Sequence edits to a minibinder against a Bacillota nucleotide modification associated domain-containing protein

Target sequence, possibly a single domain of the protein: MSIKEIAIEVAELVEKKNRDYGNSFDKTLEEYGDTAYFLRIEDKLSRLKSLSKKDAPEIDESVEDTLKDIIGYTLLMINNKRSKGKVVIF

Starting binder, 67 residues: PPDLLDEKLPPGTPRRREVLRRVFRQFAEKIGGDPEKRARLLKAFGLEDLTEEEQAEMDRIRAEVQA

Here is the predicted structure of the unmutated complex.
């Protein structure tokens, strides 16, 4: 699978879920600000660090799924900023 | 499969406790003591169904932020 095919897979998943949940990401950012995105990313990064040190077998979440979550939230963040015409604030 | 927008954090886990702390510390002042605002915040982050220990942690954070 090429890098392009991976990106398309995540994009299609994100668009489907965002449609199914009624643009919930945009609504969350509207109510809680960009911090809502940072909180999601921080959790995913902490998860990756935990998985890289050694197995945590009580949760069967793969590194790939966690990375795809990060890509998906980042796509949603870019989409949110483009639709509002705002510069991303870190 | 990736969780994304339908992510739910299992109650009482260390991962959930850490996310709960981070979320509530950021927004404790915004929600204050309003249970309806608290419920909406928790729903938005997949943190519904707090344990008694988790509830006590949130009450401690609210008191600390308001002090």
């Amino acid at each position: 699978m090429s890098i392009k095919e991976i990106a398309i897979e995540v994009a299609e998943l994100v668009e489907k879920k965002n449609r199914d949940y009624g643009n919930s990401f945009d609504k969350t950012l509207e109510e809680y600000g960009d911090t809502a995105y940072f909180l999601r990313i921080e959790d995913k990064l902490s998860r990756l660090k935990s998985l890289s040190k050694k197995d945590a077998p009580e949760i069967d979440e793969s590194v790939e799924d966690t990375l795809k979550d990060i890509i998906g939230y980042t796509l949603l963040m870019i989409n949110n900023k483009r639709s509002k015409g705002k510069v991303v604030i870190f | 499969p990736p969780d994304l927008l339908d992510e739910k954090l299992p109650p009482g886990t260390p991962r959930r406790r850490e996310v709960l702390r981070r979320v509530f510390r950021q927004f404790a002042e915004k929600i204050g003591g309003d249970p309806e605002k608290r419920a909406r915040l928790l729903k938005a982050f997949g943190l519904e169904d707090l344990t008694e220990e988790e509830q006590a942690e949130m009450d401690r954070i609210r008191a600390e932020v308001q002090a």

The site lay along the target's helices. The binder's N-terminal loop placed Leu4 and Leu5 against a patch that included target Leu13, Val14, Lys17 and Tyr73. Its two helices set Phe27, Lys30, Leu41 and Phe45 against a second patch around target Tyr32, Ala36 and Leu39. Between the patches ran a charged stretch containing target Arg40, Asp43, Lys44 and Arg47. All structures and binding outcomes described here were computed, and none was measured. Each design was made from, and compared with, the best one so far, termed the baseline.

Once P1S/V19Y was introduced, the binder was predicted to bind more tightly, and this design became the baseline. Val19, in the first helix, had rested on target Asp43, whereas Tyr19 reached target Arg40 as well. Binder position 1 made only glancing contact before and after. The wider reach of the aromatic ring was the likelier source of the gain, although the edits were not separated.

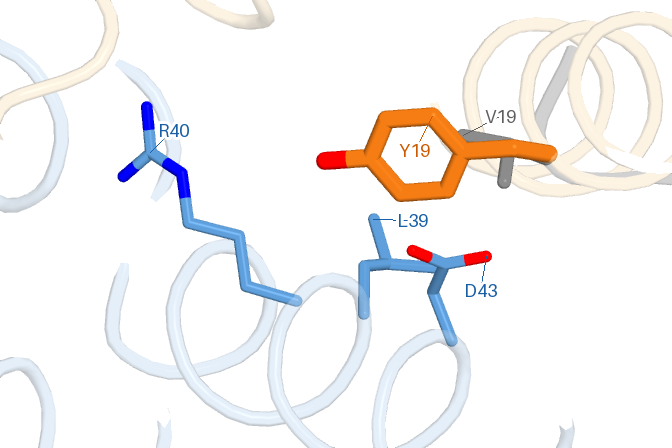
V19Y beside target Leu39, Arg40 and Asp43, with the old side chain in gray, the new one in orange and target residues in blue. Dashes in these pictures mark polar contacts in a single prediction; some don't hold up in repeat predictions, and the text doesn't count them.

L4Y/L5Q/A44V disfavored predicted binding and was set aside. Tyr4 spread over more of the target than leucine had, but Gln5 gave up the packing of Leu5 on target Leu13 and Asp69, and the binder shifted. In the second helix, Val44 added contact with target Thr28. A bulky ring next to a polar amide may have fitted the loop's patch less well than two leucines.

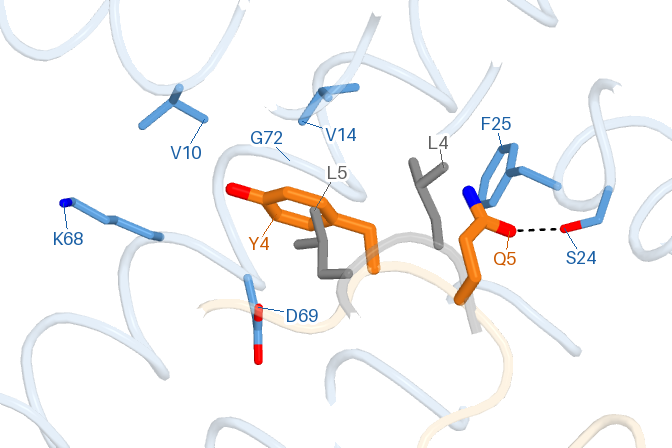
L4Y/L5Q among target Val10, Val14, Phe25, Asp69 and Gly72.

Against the baseline, D3V/F45W was computed to be weaker. Val3 traded a hydrogen bond to target Tyr73 for a backbone bond to target Asp69. Trp45 stayed on target Ala36 and Leu39 but touched Arg40 in place of Tyr32, and binder Ala44 also left that tyrosine. The indole may have been too large for the space phenylalanine occupied.

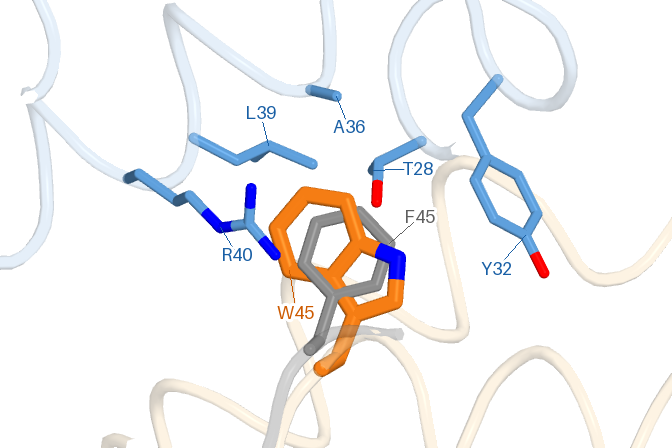
F45W with target Tyr32, Ala36, Leu39 and Arg40.

With P2I/R40W, modelled binding deteriorated. Ile2, like the proline before it, only grazed the target. Binder Arg40, in the second helix, had formed a salt bridge with target Glu31, while Trp40 simply lay against target Glu31 and Tyr32. Losing that charge pair was a plausible cost, although binder Lys30 formed a bridge to the same glutamate and both loop leucines also lost some packing.

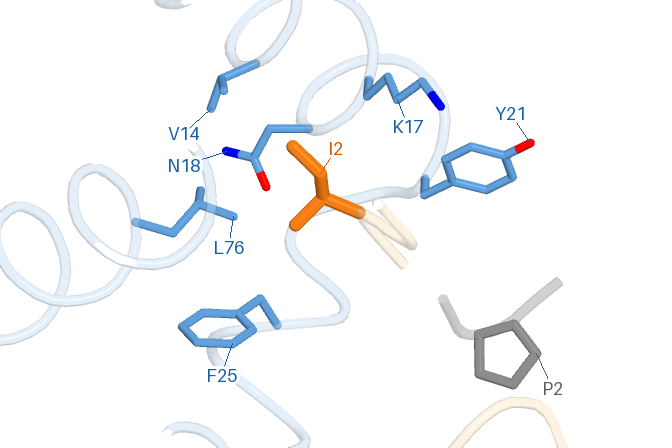
P2I near target Val14, Lys17, Phe25 and Leu76, with the old binder superposed on the new pose.

When R22M/Q26W/F45L was included, the binder was predicted to underperform the baseline by a wide margin. Gln26 had lain against target Thr35 and Leu39, Phe45 had covered target Tyr32, Ala36 and Leu39, and Arg22 had been peripheral. The edited binder could not be placed reliably, so no new contacts were available to explain the loss.

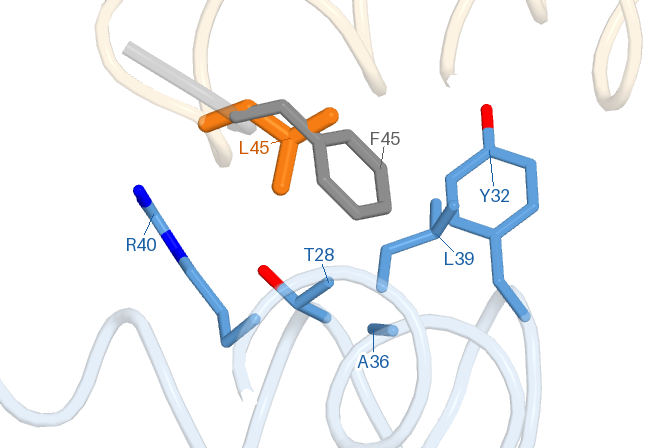
F45L with target Thr28, Tyr32, Ala36 and Leu39.

Once F45H was introduced alone, predicted binding became weaker. His45 kept contact with target Tyr32 but no longer reached Ala36 or Leu39. Those two target side chains are nonpolar, and the smaller, more polar imidazole probably covered them less effectively than a phenyl ring. Phe45 was retained.

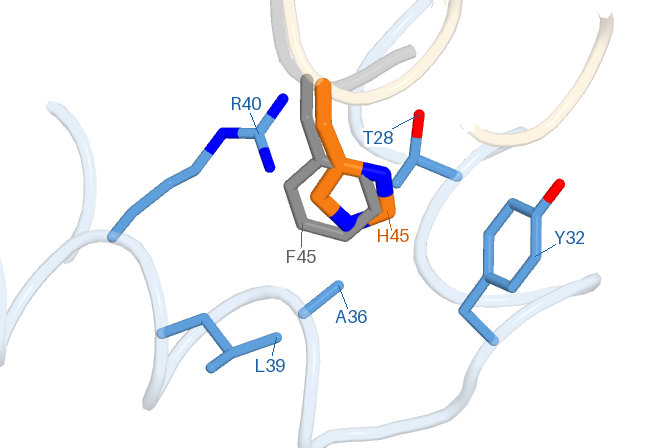
F45H with target Tyr32, Ala36, Leu39 and Arg40.

K30Y/L41I strongly disfavored binding in the model. Lys30 had hydrogen-bonded to the backbone of target Glu31 and lain along target Tyr32, whereas Tyr30 held no lasting contact. Ile41 still touched target Tyr32 but lacked the backbone hydrogen bond made by Leu41, and binder Phe45 lost contact with the same ring. Together, the edits appeared to loosen the cluster around this tyrosine.

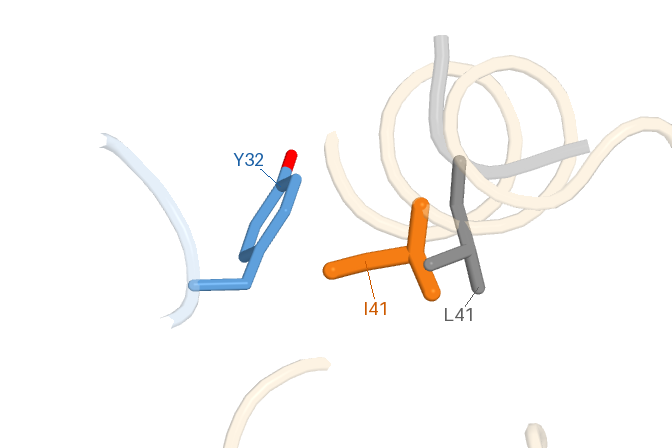
L41I beside target Tyr32.

Relative to the baseline, D3A gave stronger predicted binding and was carried forward. Asp3 had hydrogen-bonded to target Tyr73, while Ala3 bonded through the backbone to target Lys17 and Asp69. Binder Ser1 and Pro2 gained backbone bonds to target Asp65 and Lys17, respectively. Removing a negative charge near the target's acidic residues probably let the loop settle more favorably, despite some lost leucine packing.

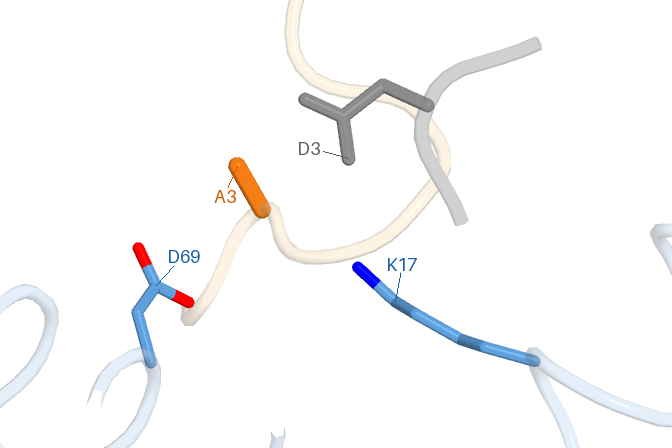
D3A near target Lys17 and Asp69, with the old binder superposed on the new pose.

With L5E/T13D/R15H, computed binding held about steady, and the baseline was unchanged. Asp13 formed a salt bridge with target Arg47, where threonine had made no stable contact. Arg15 had paired with target Asp43 but sat near the positive target residues Lys44 and Arg47; His15 instead hydrogen-bonded to target Ser46. Glu5 moved to target Ser24 and Phe25, abandoning the leucine's packing on Lys17, Asn18, Tyr21 and Leu76. Gains and losses may have cancelled.

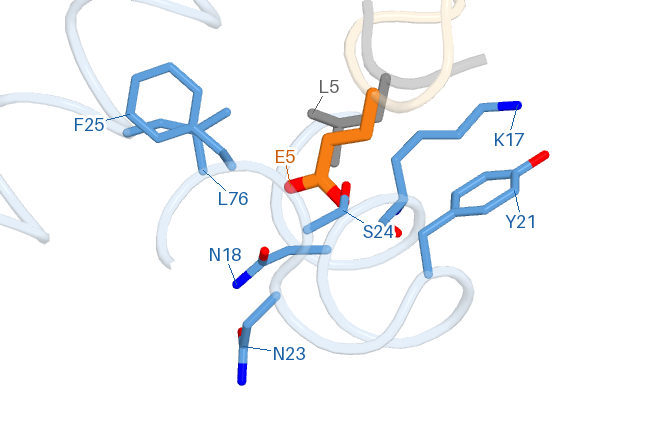
L5E among target Lys17, Tyr21, Ser24, Phe25 and Leu76.

Carrying L9I/T13D/R15H, the binder was expected to outbind the baseline, and it took that role. Asp13 again paired with target Arg47, and His15 bonded to target Ser46 while resting on that arginine. Ile9 only brushed target Asp43 and Arg47, where leucine had made no lasting contact. Adding an acid and removing an arginine plausibly suited this positive part of the target. Comparison with the preceding design suggested that L5E had masked the benefit, though a contribution from Ile9 could not be excluded.

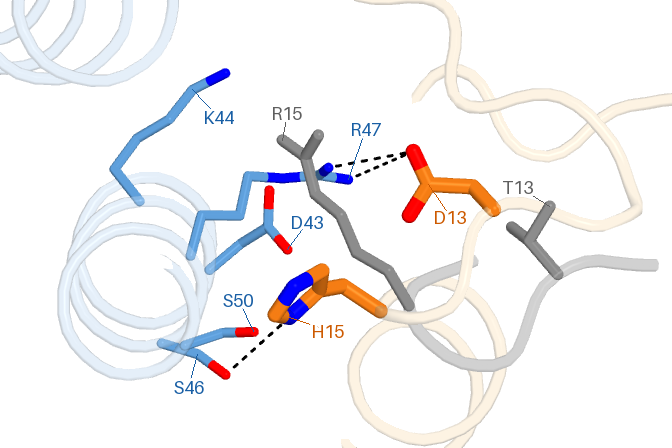
T13D/R15H with target Asp43, Lys44, Ser46 and Arg47.

Once Y19I/Q26E was introduced, predicted binding was neither clearly tighter nor weaker, and the edits were not kept. Ile19 covered target Leu39 and Asp43, as tyrosine did in this baseline. Glu26 kept contact with target Thr35 but left Leu39. An aliphatic side chain thus seemed able to supply much of the packing at position 19.

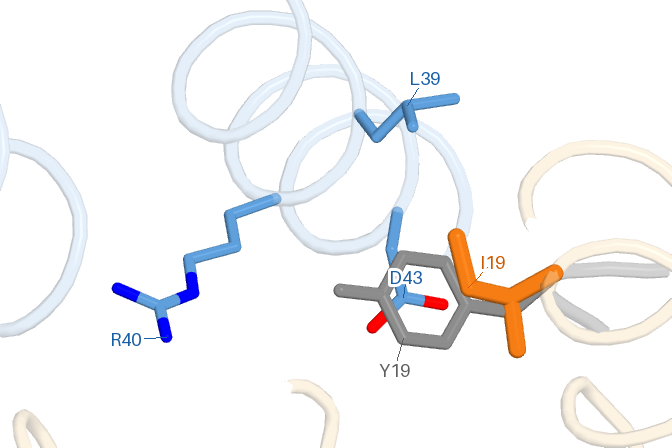
Y19I beside target Leu39, Arg40 and Asp43.

S1M/D13K, both in the loop, disfavored modelled binding. Met1 gained a backbone hydrogen bond to target Asp65, which serine had only skimmed. Lys13 lost the salt bridge to target Arg47 and scarcely met the target. The charge reversal was the more likely cause, even though binder Glu7 took up a bridge to that arginine.

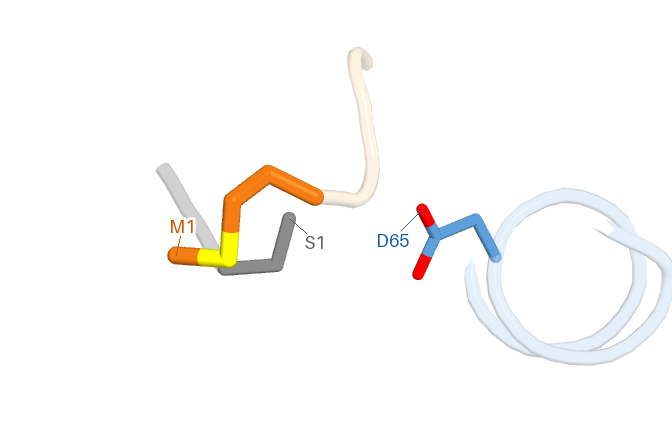
S1M beside target Asp65.

Compared with the baseline, V23Y was predicted to be far weaker. Val23, in the first helix, had only just reached target Leu39. Tyr23 packed against it and hydrogen-bonded to target Asp43, but binder Tyr19 and Phe45 both lost their hold on target Leu39. The large ring probably crowded out its neighbors, at a cost that its new contacts did not repay.

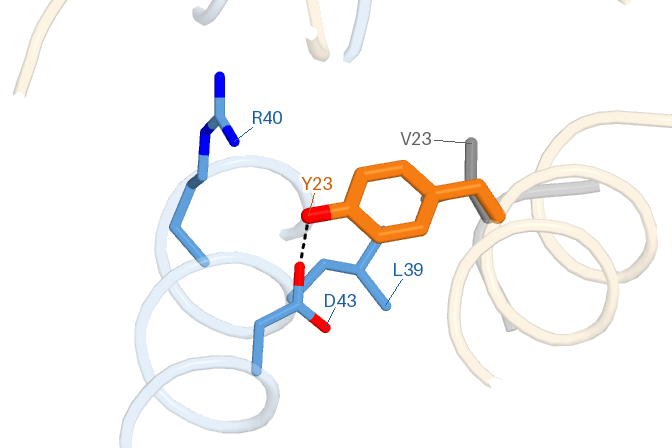
V23Y beside target Leu39, Arg40 and Asp43.

With L5K/Y19E, computed binding declined. In this baseline, Leu5 sat against target Val14, Lys17, Asp69, Gly72 and Tyr73, whereas Lys5 only grazed Lys17. Glu19 lost the tyrosine's contact with target Leu39 and put a negative charge beside target Asp43. Each edit exchanged hydrophobic packing for a charge near one of the same sign, so either could have contributed.

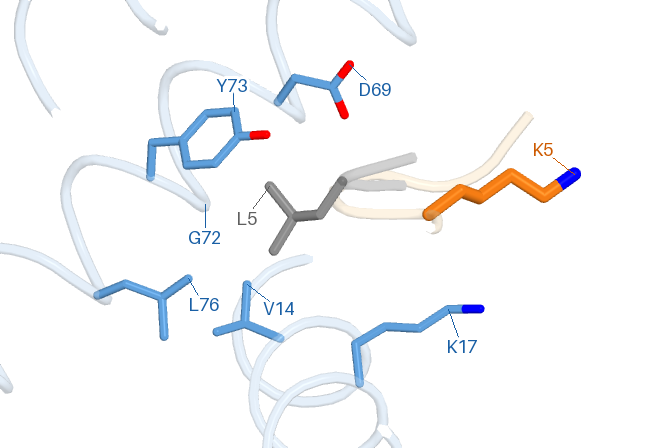
L5K among target Val14, Lys17, Asp69, Gly72 and Tyr73.

With F27A/L41M included, the binder was predicted to fall short of the baseline. Phe27 had spanned target Tyr32, Thr35 and Leu39, none of which alanine held. Met41 touched target Tyr32 without the leucine's backbone hydrogen bond, and binder Lys30 and Arg40 lost their bonds to target Glu31. Removing the ring probably left a gap, although the effect of Met41 was not isolated.

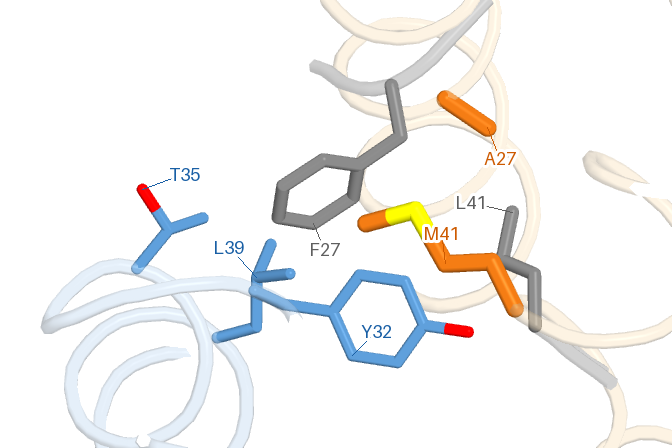
F27A/L41M with target Tyr32, Thr35 and Leu39.

Once Y19I/F27H/K30A was introduced, modelled binding became much weaker. His27 kept only target Tyr32, Ala30 lost the lysine's contacts with target Glu31 and Tyr32, and both Ile19 and binder Gln26 came away from target Leu39. Because Y19I had been tolerated in an earlier design, the edits at positions 27 and 30 were the more probable causes.

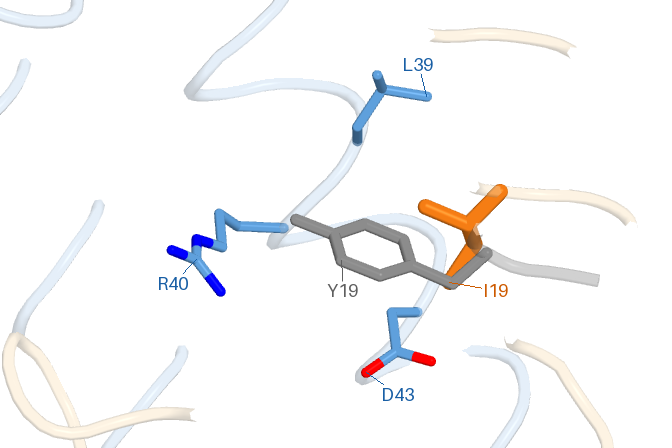
Y19I with target Leu39, Arg40 and Asp43.

I9L/F27H disfavored predicted binding and was not adopted. Leu9 brushed target Asp43 and Arg47 just as isoleucine had, while His27 again held target Tyr32 but lost Thr35 and Leu39. This pointed to a need for a larger, nonpolar ring at position 27. The loss was smaller than in the preceding design, consistent with an added cost there from removing Lys30.

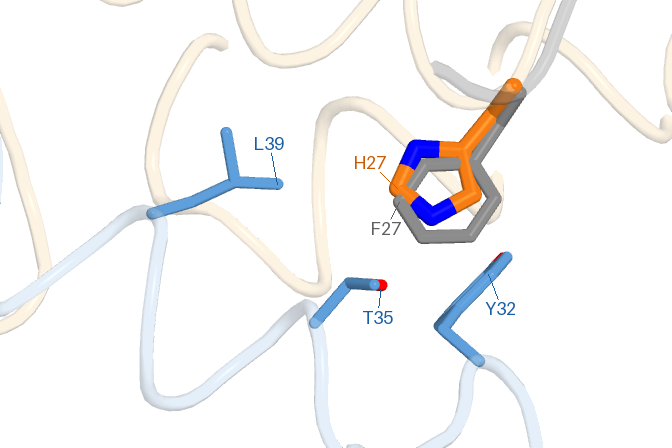
F27H with target Tyr32, Thr35 and Leu39.

The best design overall carried P1S/D3A/L9I/T13D/R15H/V19Y. It was predicted to bind far better than the starting binder, and its interface was modelled with confidence.

Final sequence: SPALLDEKIPPGDPHRREYLRRVFRQFAEKIGGDPEKRARLLKAFGLEDLTEEEQAEMDRIRAEVQA

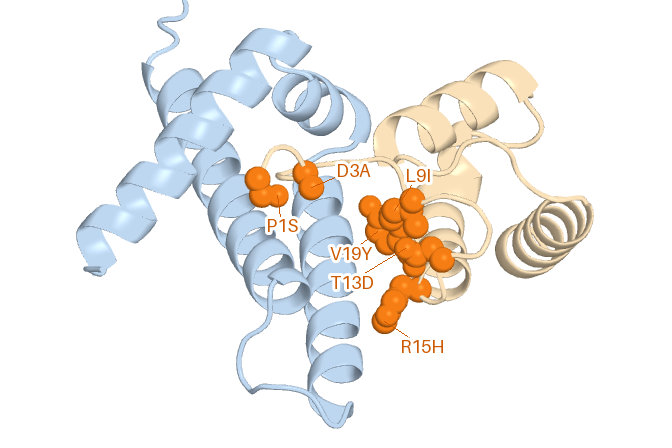
The whole final complex, with the target in pale blue, the binder in pale orange and side chains that differ from the start as orange spheres.

Taken together, the predictions favored a binder that covered both hydrophobic patches and complemented the charges between them. Around target Tyr32 and Leu39, they favored phenylalanine at binder positions 27 and 45, leucine at 41, and a sizeable hydrophobic side chain such as tyrosine at 19, with binder Lys30 and Arg40 bonding to target Glu31. In the loop, they favored leucines at 4 and 5, preceded by a small, uncharged alanine at 3. Facing target Ser46 and Arg47, they favored aspartate at binder position 13 together with histidine at 15.

The edits most clearly disfavored by the predictions, because each was tested alone, were a bulky tyrosine at binder position 23 and a polar histidine at 45. Combined edits also argued against polar or charged residues at 5, a positive charge at 13, an acid at 19, a smaller side chain at 27 and replacement of Lys30. Added contacts did not improve predicted binding when they displaced the existing packing on target Tyr32 and Leu39.